The surface this antibody covers on the cell wall protein PhiA, from Pleosporales, has a protruding loop, a cluster of acidic side chains, and a stretch of strands and loops with exposed hydrophobic residues. The binder is an Fv, a pair of heavy and light variable domains.

The target sequence is: MKYTFAAAALFTSVFAQGYCPAPQPTPTPTPQVEYFSVISARSASPIHFLPLQANGGRFFLGGEPSASCPDGVGACPPGNITSLIGGDGSLSLGSIVPQQVYVAIDGTLSYTGTDGAPLPAGAIANMFEKTDPEGSTLGTLSYDTGFLACPQTDGRYQVYGQRDGVSFVGTCLGFSAITSDVDGPTAYQY

The starting design is: VH: EVQLLESGGGLVQPGGSLRLSCAASGFDVKPRYMAWVRQAPGKGLEWVSRIRNRKNKIHYADSVKGRFTISRDNSKNTLYLQMNSLRAEDTAVYYCAGNGYDPASPDYLLMLLALDHWGQGTLVTVSS VL: DIQMTQSPSSLSASVGDRVTITCRASQSILDILAWYQQKPGKAPKLLIYKADELHTGVPSRFSGSGSGTEFSLTISGLQPDDFATYYCQQTLQVPWTFGQGTKVEIK

Predicted structure:
């Protein structure tokens, strides 16, 4: 009556050798949301190194963002700067509520409201590219044929994307959009 | 009051290793570019490494690439420099430095581009 | 790599003098240049960022100018506290290169 020890040894050997789990698939990296802010660059001009700000469905160089924190949503980000996400074709605000960036048919650089409405007819929403050159401290954001800033009476410059069939007055200035990473989201909504 | 306090310097033989620490108080390391800058005796300043919020914002001088590793622990508000395969030319005072970060400032992106907070340095001597 | 060349390497000056130190970048760095002061046995101290903006607490006798590739630091009315070594640095692109330094000595 001592065959119980031999059976235990065989079970241990068989399980250790012959039963390996299938290799786990390599996990797909979890997408990391990369928020960034923008300043304009145009040396020797009034728009050199101004912050890009989302305000009232549009974008401006200078001024304040139009961030809001609705009642009942809890704690909101500070809303004191504008951030963006994407730049791999599409572009969105760095807000908790999804808000997409587009160039309207009249060239206005614009963003959607919080109601989920579709983009306006003729909107360009797929020509934004964020580039982080290796070793650069700053990145760049581009749109197709470039950005323009047009002076406003309040001292801000309204931002447009150039597009076919849209003309701009000679007081508008082109600029390079320079990016830097920020912690986000930076507002609940804009 | 902002303070950066380096530690971990000392005498080490060639091929040895040291780990430098930089404990920060009065600001958070998390949003900033943090850097190590070294100064060999009687010589100028040399940038060694930088780190910020993402892996593609970690860079090294060619002279230390593959031997040194910069890292940080945001929960301890501390920056590190792991130095391996040390050589005589690595002998220097090592400074921890960080940029300004004030998102309420109209200048804050430009202040990110200058090192306005420095530690007092820790001496690393690599000698037989 | 962007090289930063300072001139002169050293200078002797008297209290009250006006001194100018130059810094040249091997390629454009826009306005992304900082100036530091360092005294023996001390850490560097930021004086100027964005080529021409005084850091908080820096006396107004310090001024910076330039853009692109050519920059200068001027001290108008040199004081005893200003005898130190000065470094320029660019931070547009790694390596975040410093100039070789300019030692300002009492005459």
């Amino acid at each position: 009556m001592k065959y119980t020890f031999a059976a235990a040894a065989l079970f241990t050997s068989v399980f250790a050798q012959g039963y390996c789990p299938a290799p786990q698939p390599t996990p797909t990296p979890t997408p990391q949301v990369e928020y960034f802010s923008v300043i304009s660059a145009r040396s020797a001009s009034p728009i050199h190194f101004l912050p890009l700000q989302a305000n009232g469905g549009r974008f401006f160089l200078g001024g304040e963002p139009s961030a809001s924190c609705p009642d009942g949503v809890g704690a909101c980000p500070p809303g004191n700067i504008t951030s963006l996400i994407g730049g791999d074709g599409s572009l969105s605000l760095g807000s908790i509520v999804p808000q997409q960036v587009y160039v309207a048919i009249d060239g206005t650089l614009s963003y959607t409201g919080t109601d989920g409405a579709p983009l306006p007819a003729g909107a360009i929403a797929n020509m934004f590219e964020k580039t982080d050159p290796e070793g650069s401290t700053l990145g760049t954001l581009s749109y197709d044929t470039g950005f323009l800033a047009c002076p406003q009476t309040d001292g801000r410059y309204q931002v447009y994307g150039q597009r076919d069939g849209v003309s701009f007055v000679g007081t508008c200035l082109g600029f390079s959009a320079i990016t830097s990473d920020v912690d986000g989201p930076t507002a609940y909504q804009y | 009051e902002v303070q950066l306090l380096e530690s971990g310097g000392g005498l080490v033989q060639p091929g040895g290793s040291l780990r430098l620490s930089c404990a920060a108080s009065g600001f958070d390391v998390k949003p900033r570019y943090m850097a190590w800058v070294r100064q060999a005796p009687g010589k100028g300043l040399e940038w060694v490494s930088r780190i910020r919020n993402r892996k593609n914002k970690i860079h090294y001088a060619d002279s230390v690439k593959g031997r040194f590793t910069i890292s940080r622990d945001n929960s301890k508000n501390t920056l590190y420099l792991q130095m391996n395969s040390l050589r005589a030319e690595d002998t220097a005072v090592y400074y921890c430095a960080g940029n300004g970060y004030d998102p309420a400032s109209p200048d804050y992106l430009l202040m990110l581009l200058a090192l306005d907070h420095w530690g007092q340095g820790t001496l690393v001597t690599v000698s037989s | 790599d962007i090289q930063m060349t300072q001139s002169p390497s050293s200078l002797s000056a008297s209290v009250g003098d006006r001194v100018t130190i130059t810094c040249r970048a091997s390629q454009s760095i826009l306005d992304i240049l900082a100036w530091y002061q360092q005294k023996p046995g001390k850490a560097p101290k930021l004086l100027i960022y964005k080529a021409d903006e005084l850091h908080t607490g820096v006396p107004s006798r310090f001024s910076g100018s330039g853009s692109g590739t050519e920059f200068s630091l001027t001290i108008s009315g040199l004081q005893p506290d200003d005898f130190a070594t000065y470094y320029c640095q660019q931070t547009l692109q790694v390596p975040w290169t410093f100039g070789q330094g300019t030692k300002v000595e009492i005459k």

Antibody residues carry H: or L: for the heavy or light chain, and target residues have no prefix. Numbering runs sequentially along each chain and follows no antibody scheme. All the structures and effects we discuss come from calculation, and none from experiment.

At the start, CDR-L3 and the first two heavy-chain CDRs hold the loop from Glu134 to Thr137. CDR-H2 also faces the acidic Glu34, Asp132 and Asp181, while CDR-H3 lies across Ile39, Phe49, Ile81 and Val182.

We begin with aspartate in place of H:Tyr108, in CDR-H3, and predicted binding is essentially unchanged. The tyrosine hydrogen-bonds to Ser37 and rests against Ile81 and Val182, whereas aspartate makes no lasting contact. H:Pro106 now reaches Ile81, which may partly compensate. We keep the starting design.

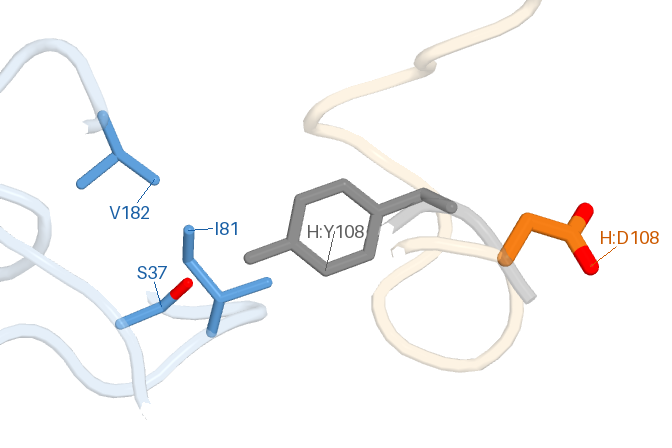
Aspartate (orange) in place of H:Tyr108 (gray), with the target's Ser37, Ile81 and Val182 in blue. Here and below, any dashes link polar atoms that lie close in one sampled model; some don't hold up in repeat predictions, and the text doesn't count them.

Round two puts isoleucine in place of H:Pro103, and the calculation has no real preference. The proline only grazes Asn80 and Ile81. Isoleucine leans on Ile81 and makes a backbone hydrogen bond to Asn80, but H:Leu113 loses touch with Thr137. The mutation is set aside.

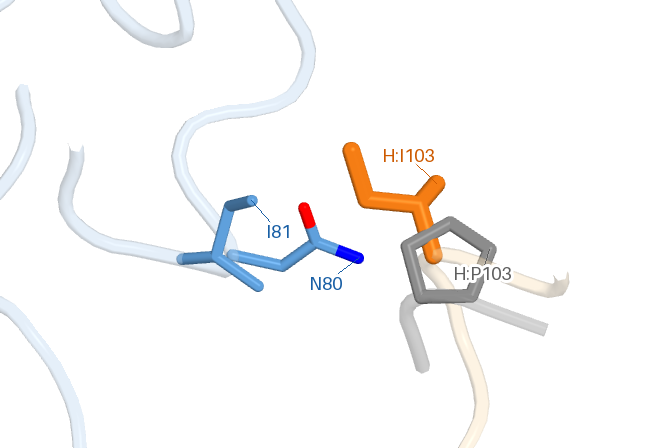
Isoleucine in place of H:Pro103, beside Asn80 and Ile81.

Next come lysine in place of H:Arg52 and isoleucine in place of L:Val94. This design is predicted to bind more weakly. The arginine, in CDR-H2, hydrogen-bonds to Ser180 and the backbone of Asp181, while lysine hardly reaches Asp181. Isoleucine preserves the valine's contacts with Gly135. That casts suspicion on the lysine, though the pair cannot be separated.

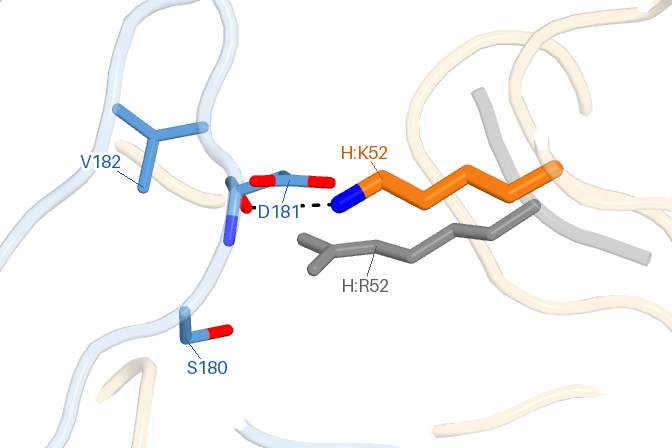
Lysine in place of H:Arg52, near Ser180, Asp181 and Val182.

With lysine in place of L:Val94, in CDR-L3, predicted binding is greatly reduced. The backbone hydrogen bond and packing with Gly135 survive, but H:Tyr33 lets go of Thr137 and H:Arg50 of Ser136. A long, charged side chain here seems to disturb the heavy chain's hold on the loop.

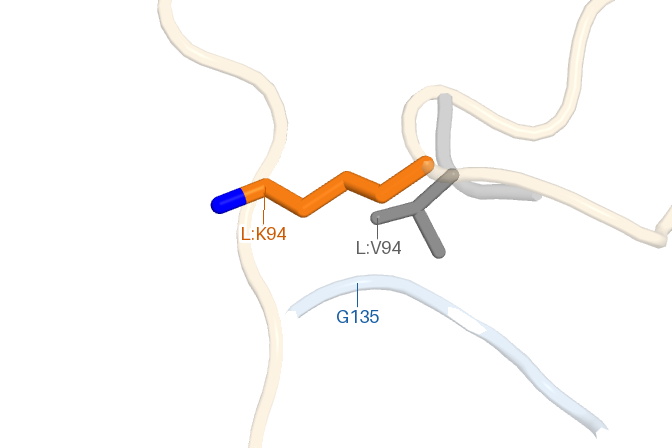
Lysine in place of L:Val94, next to Gly135.

Phenylalanine in place of H:Leu112 leaves predicted binding about where it was. Both side chains merely brush the target around Ser180. CDR-H3 gains backbone hydrogen bonds to Asn80, while bonds to Ser136, Thr137 and Ser180 are lost elsewhere. We do not keep it.

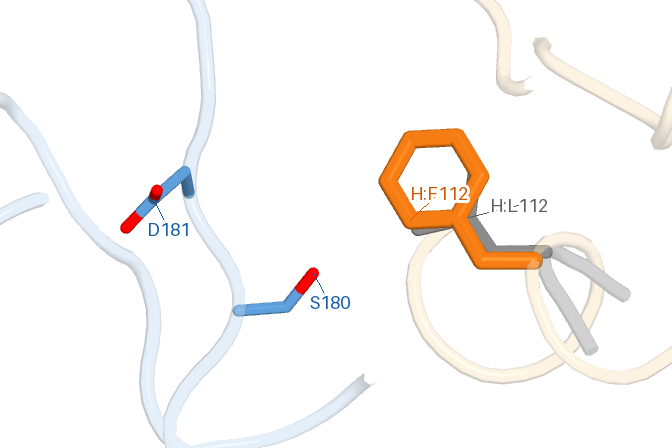
Phenylalanine in place of H:Leu112, near Ser180 and Asp181.

In round six, phenylalanine in place of H:Arg50 is disfavored by the calculation. This CDR-H2 arginine hydrogen-bonds to Thr137 and the backbone of Ser136. A phenyl ring has no donors to offer and makes no stable contact, and neighbouring bonds to Glu134 and Ser180 go too.

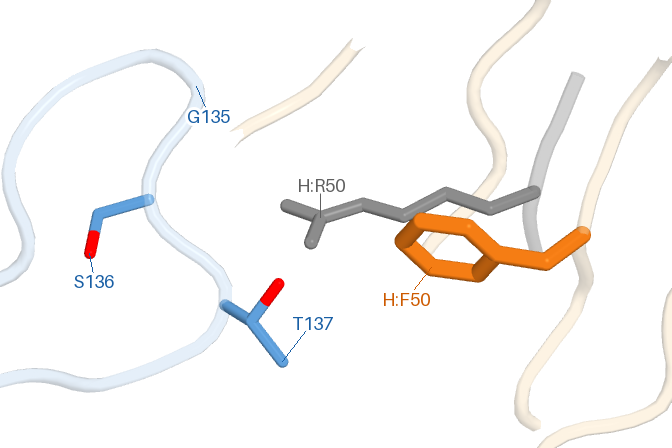
Phenylalanine in place of H:Arg50, facing Gly135, Ser136 and Thr137.

Moving to CDR-L1, tyrosine in place of L:Ile32 is predicted to bind far more weakly. The isoleucine only skims Leu138, and tyrosine actually packs against it. The contacts do not explain the drop, although the ring may be too bulky for the site.

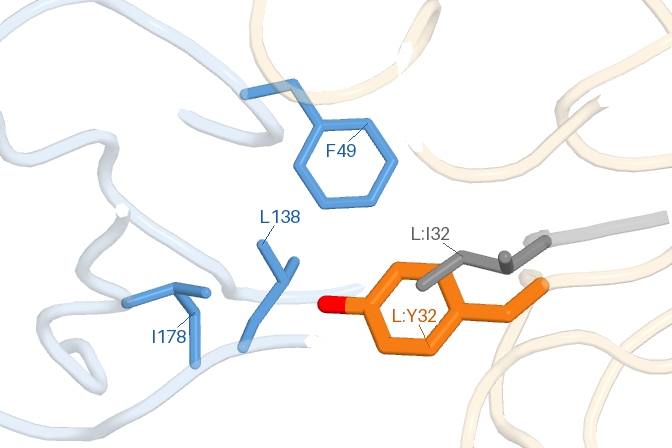
Tyrosine in place of L:Ile32, among Phe49, Leu138 and Ile178.

Now we try lysine in place of H:Arg54, in CDR-H2, and predicted binding is improved. Both residues form salt bridges with Glu34, Asp132 and Asp181, and both sit near the like charge of Lys130. Only the packing against Glu34 disappears, so the contacts give no clear reason for the gain. Perhaps the smaller charged group fits the cluster more easily. This becomes the best design so far, and we build on it.

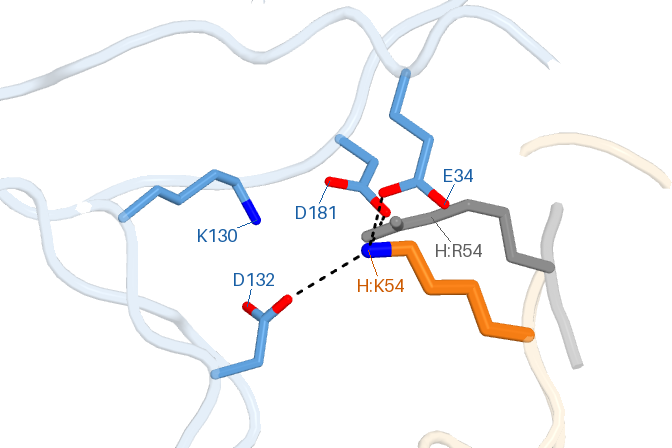
Lysine in place of H:Arg54, with Glu34, Lys130, Asp132 and Asp181.

Next door, valine in place of H:Asn53 reduces predicted binding. The asparagine now hydrogen-bonds to Asp181, which a valine side chain cannot do. The antibody shifts, and new contacts with Asp183 and Leu138 apparently fail to repay the bonds lost by H:Arg50 and H:Arg52.

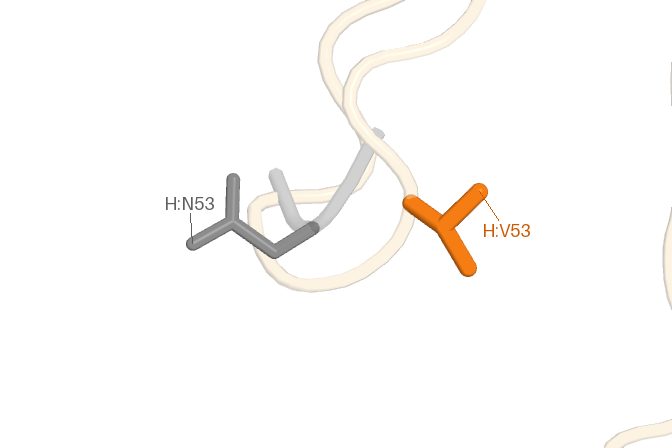
Valine in place of H:Asn53, with the old binder laid onto the new pose and no target residue close enough to draw.

Round ten combines glutamine in place of H:Arg52 with arginine in place of H:Lys54. The calculation disfavors the pair. Glutamine loses the hydrogen bonds to Ser180 and Asp181, and the restored arginine leaves the acidic cluster, just grazing Gln32. Arginine made those salt bridges in the starting design, so H:Arg52 may help position its neighbour.

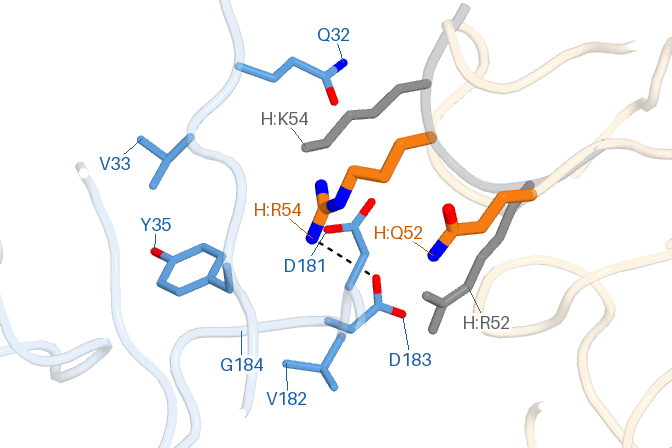
Glutamine in place of H:Arg52 and arginine in place of H:Lys54, with the old binder laid onto the new pose, near Gln32, Asp181 and Asp183.

Back in CDR-H3, valine in place of H:Leu109 makes little difference to predicted binding. It sits against Ile39 and Ser180 just as leucine does, so a smaller hydrophobic residue appears adequate. The best design so far stands.

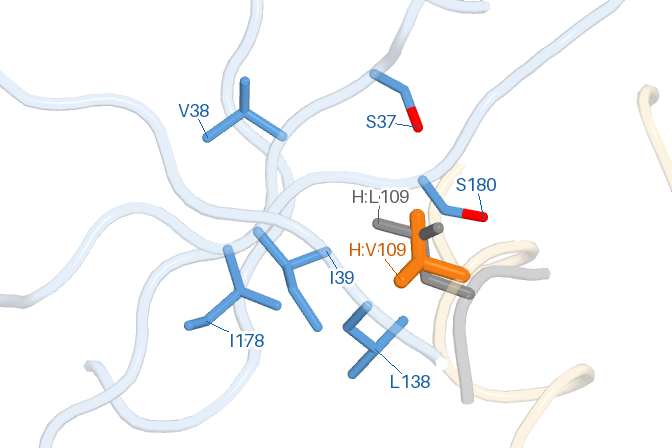
Valine in place of H:Leu109, near Ile39, Ile178 and Ser180.

With proline in place of H:Leu113, the design is predicted to bind more weakly. Leucine lies against Leu138, whereas proline touches Thr137, and H:Tyr33 and H:Arg50 lose their hydrogen bonds to that loop. Proline's constrained backbone may reshape CDR-H3 enough to unsettle them.

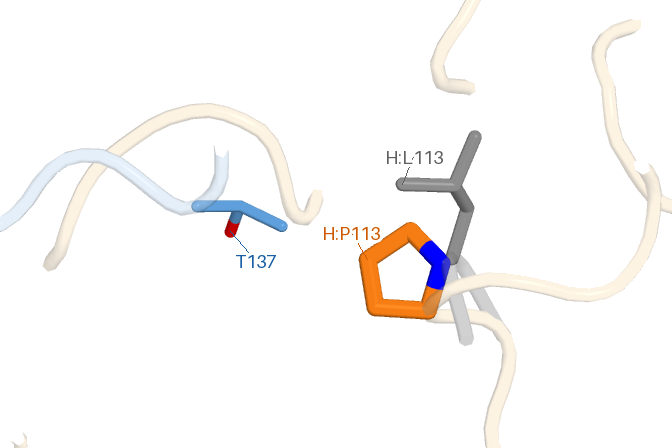
Proline in place of H:Leu113, beside Thr137, with the old binder laid onto the new pose.

We then take glutamate in place of H:Pro103 together with aspartate in place of H:Leu109, and predicted binding is reduced. Glutamate adds a backbone hydrogen bond to Asn80, and aspartate bonds to Ser37 while staying against Ile39 and Ser180. Yet the pose moves, and bonds to Ser136, Thr137 and Ser180 break. Burying a charge beside Ile39 is plausibly costly, but either mutation could be responsible.

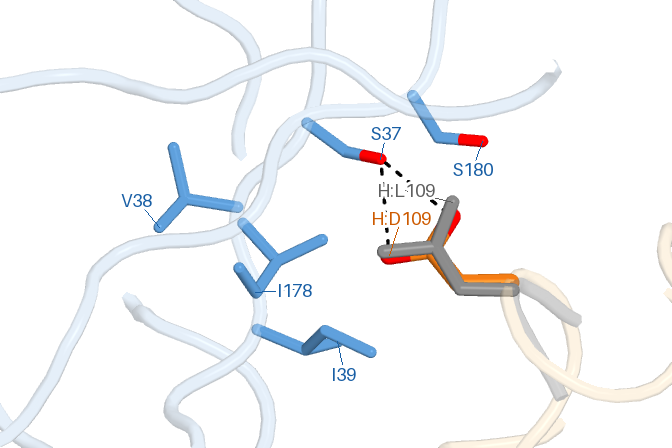
Aspartate in place of H:Leu109, near Ser37, Ile39 and Ser180.

Aspartate in place of L:Val94 is strongly disfavored by the calculation. The backbone bond to Gly135 remains, but the packing goes, as do the bonds from H:Arg50 to Ser136 and Thr137. Together with the lysine result, this suggests that the position tolerates neither sign of charge.

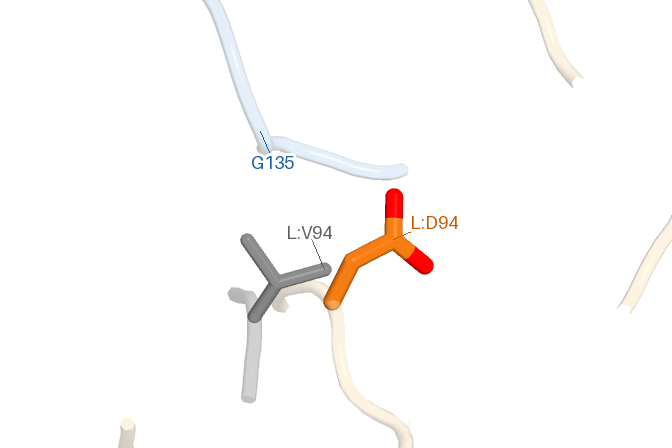
Aspartate in place of L:Val94, next to Gly135.

For serine in place of H:Arg50, predicted binding is again reduced. In the best design so far, the arginine bonds to Gly135, Ser136 and Thr137, while serine has no persistent contact. Salt bridges to Asp132 also vanish, though L:Gln93 gains bonds to the loop. Since phenylalanine also falls short, the site probably needs both reach and hydrogen-bond donors.

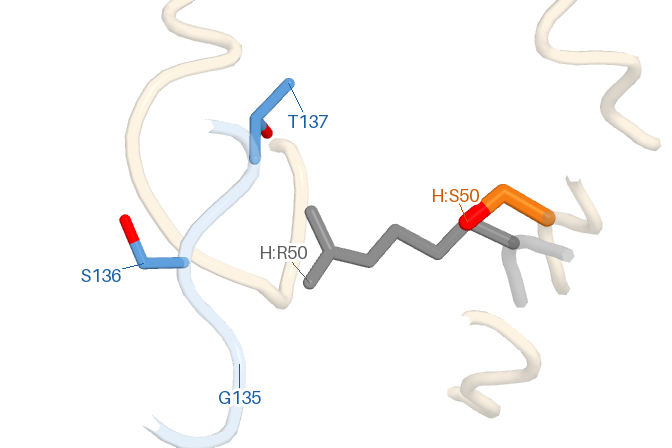
Serine in place of H:Arg50, facing Gly135, Ser136 and Thr137.

Histidine in place of H:Ala104 leaves predicted binding much the same. Alanine lightly touches Asn80, and the larger ring reaches Pro78, while H:Tyr108 loses its bond to Ser37. Extra contact at this edge seems to buy little, and we leave it out.

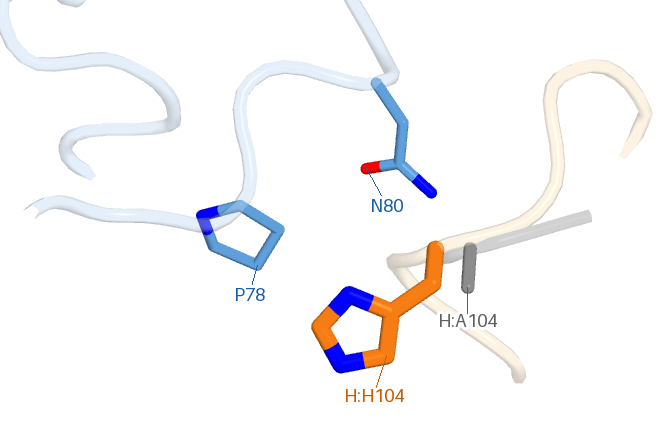
Histidine in place of H:Ala104, near Pro78 and Asn80.

Round seventeen pairs phenylalanine in place of H:Tyr108 with isoleucine in place of H:Leu109. The design is predicted to bind more tightly. Phenylalanine trades the hydrogen bond to Ser37 for packing and keeps Ile81 and Val182. Isoleucine adds Ser37 and Val38 to the leucine's contacts with Ile39 and Ser180. In the light chain, L:Ile32 settles against Phe49, and the bond to His48 passes from L:Asp31 to the backbone of L:Leu30. A closer nonpolar fit is a reasonable explanation, though neither mutation can be credited alone. We keep both.

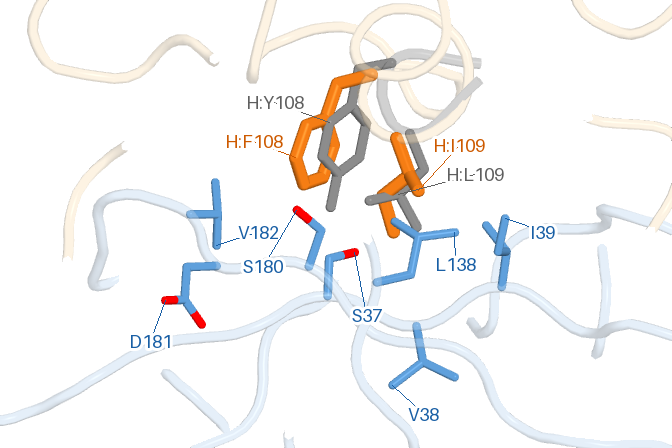
Phenylalanine in place of H:Tyr108 and isoleucine in place of H:Leu109, with Ser37, Val38, Ile39, Ser180 and Val182.

That gives the best design overall, carrying H:Lys54, H:Phe108 and H:Ile109. Its interface is modelled with confidence, and it is predicted to bind far more tightly than the starting design.

Its sequence is: VH: EVQLLESGGGLVQPGGSLRLSCAASGFDVKPRYMAWVRQAPGKGLEWVSRIRNKKNKIHYADSVKGRFTISRDNSKNTLYLQMNSLRAEDTAVYYCAGNGYDPASPDFILMLLALDHWGQGTLVTVSS VL: DIQMTQSPSSLSASVGDRVTITCRASQSILDILAWYQQKPGKAPKLLIYKADELHTGVPSRFSGSGSGTEFSLTISGLQPDDFATYYCQQTLQVPWTFGQGTKVEIK

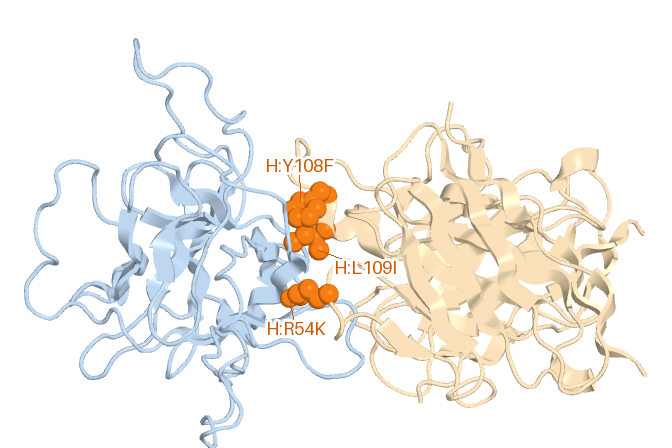
The final complex, with the target in pale blue, the binder in pale orange and the changed side chains as orange spheres.

So what does this target want? The predictions favor an intact hold on the loop from Gly135 to Thr137, with arginine at H:50 donating hydrogen bonds and a small nonpolar valine at L:94. H:Tyr33, L:Trp96 and the CDR-L3 backbone complete that hold. At the acidic cluster they favor lysine at H:54, with H:Arg52 and H:Asn53 supplying hydrogen bonds around Ser180 and Asp181. Over the strands they favor hydrophobic side chains, with phenylalanine at H:108 and isoleucine at H:109 taken together, and leucine at H:113 against Leu138.

The calculations argue against a charge at L:94, a bulky tyrosine at L:32, proline at H:113, the acidic pair at H:103 and H:109, and side chains that give up the CDR-H2 hydrogen bonds. The single mutations at H:103, H:104 and H:112 change little. On this surface, a new contact is expected to be worth little if it loosens the hold on the loop.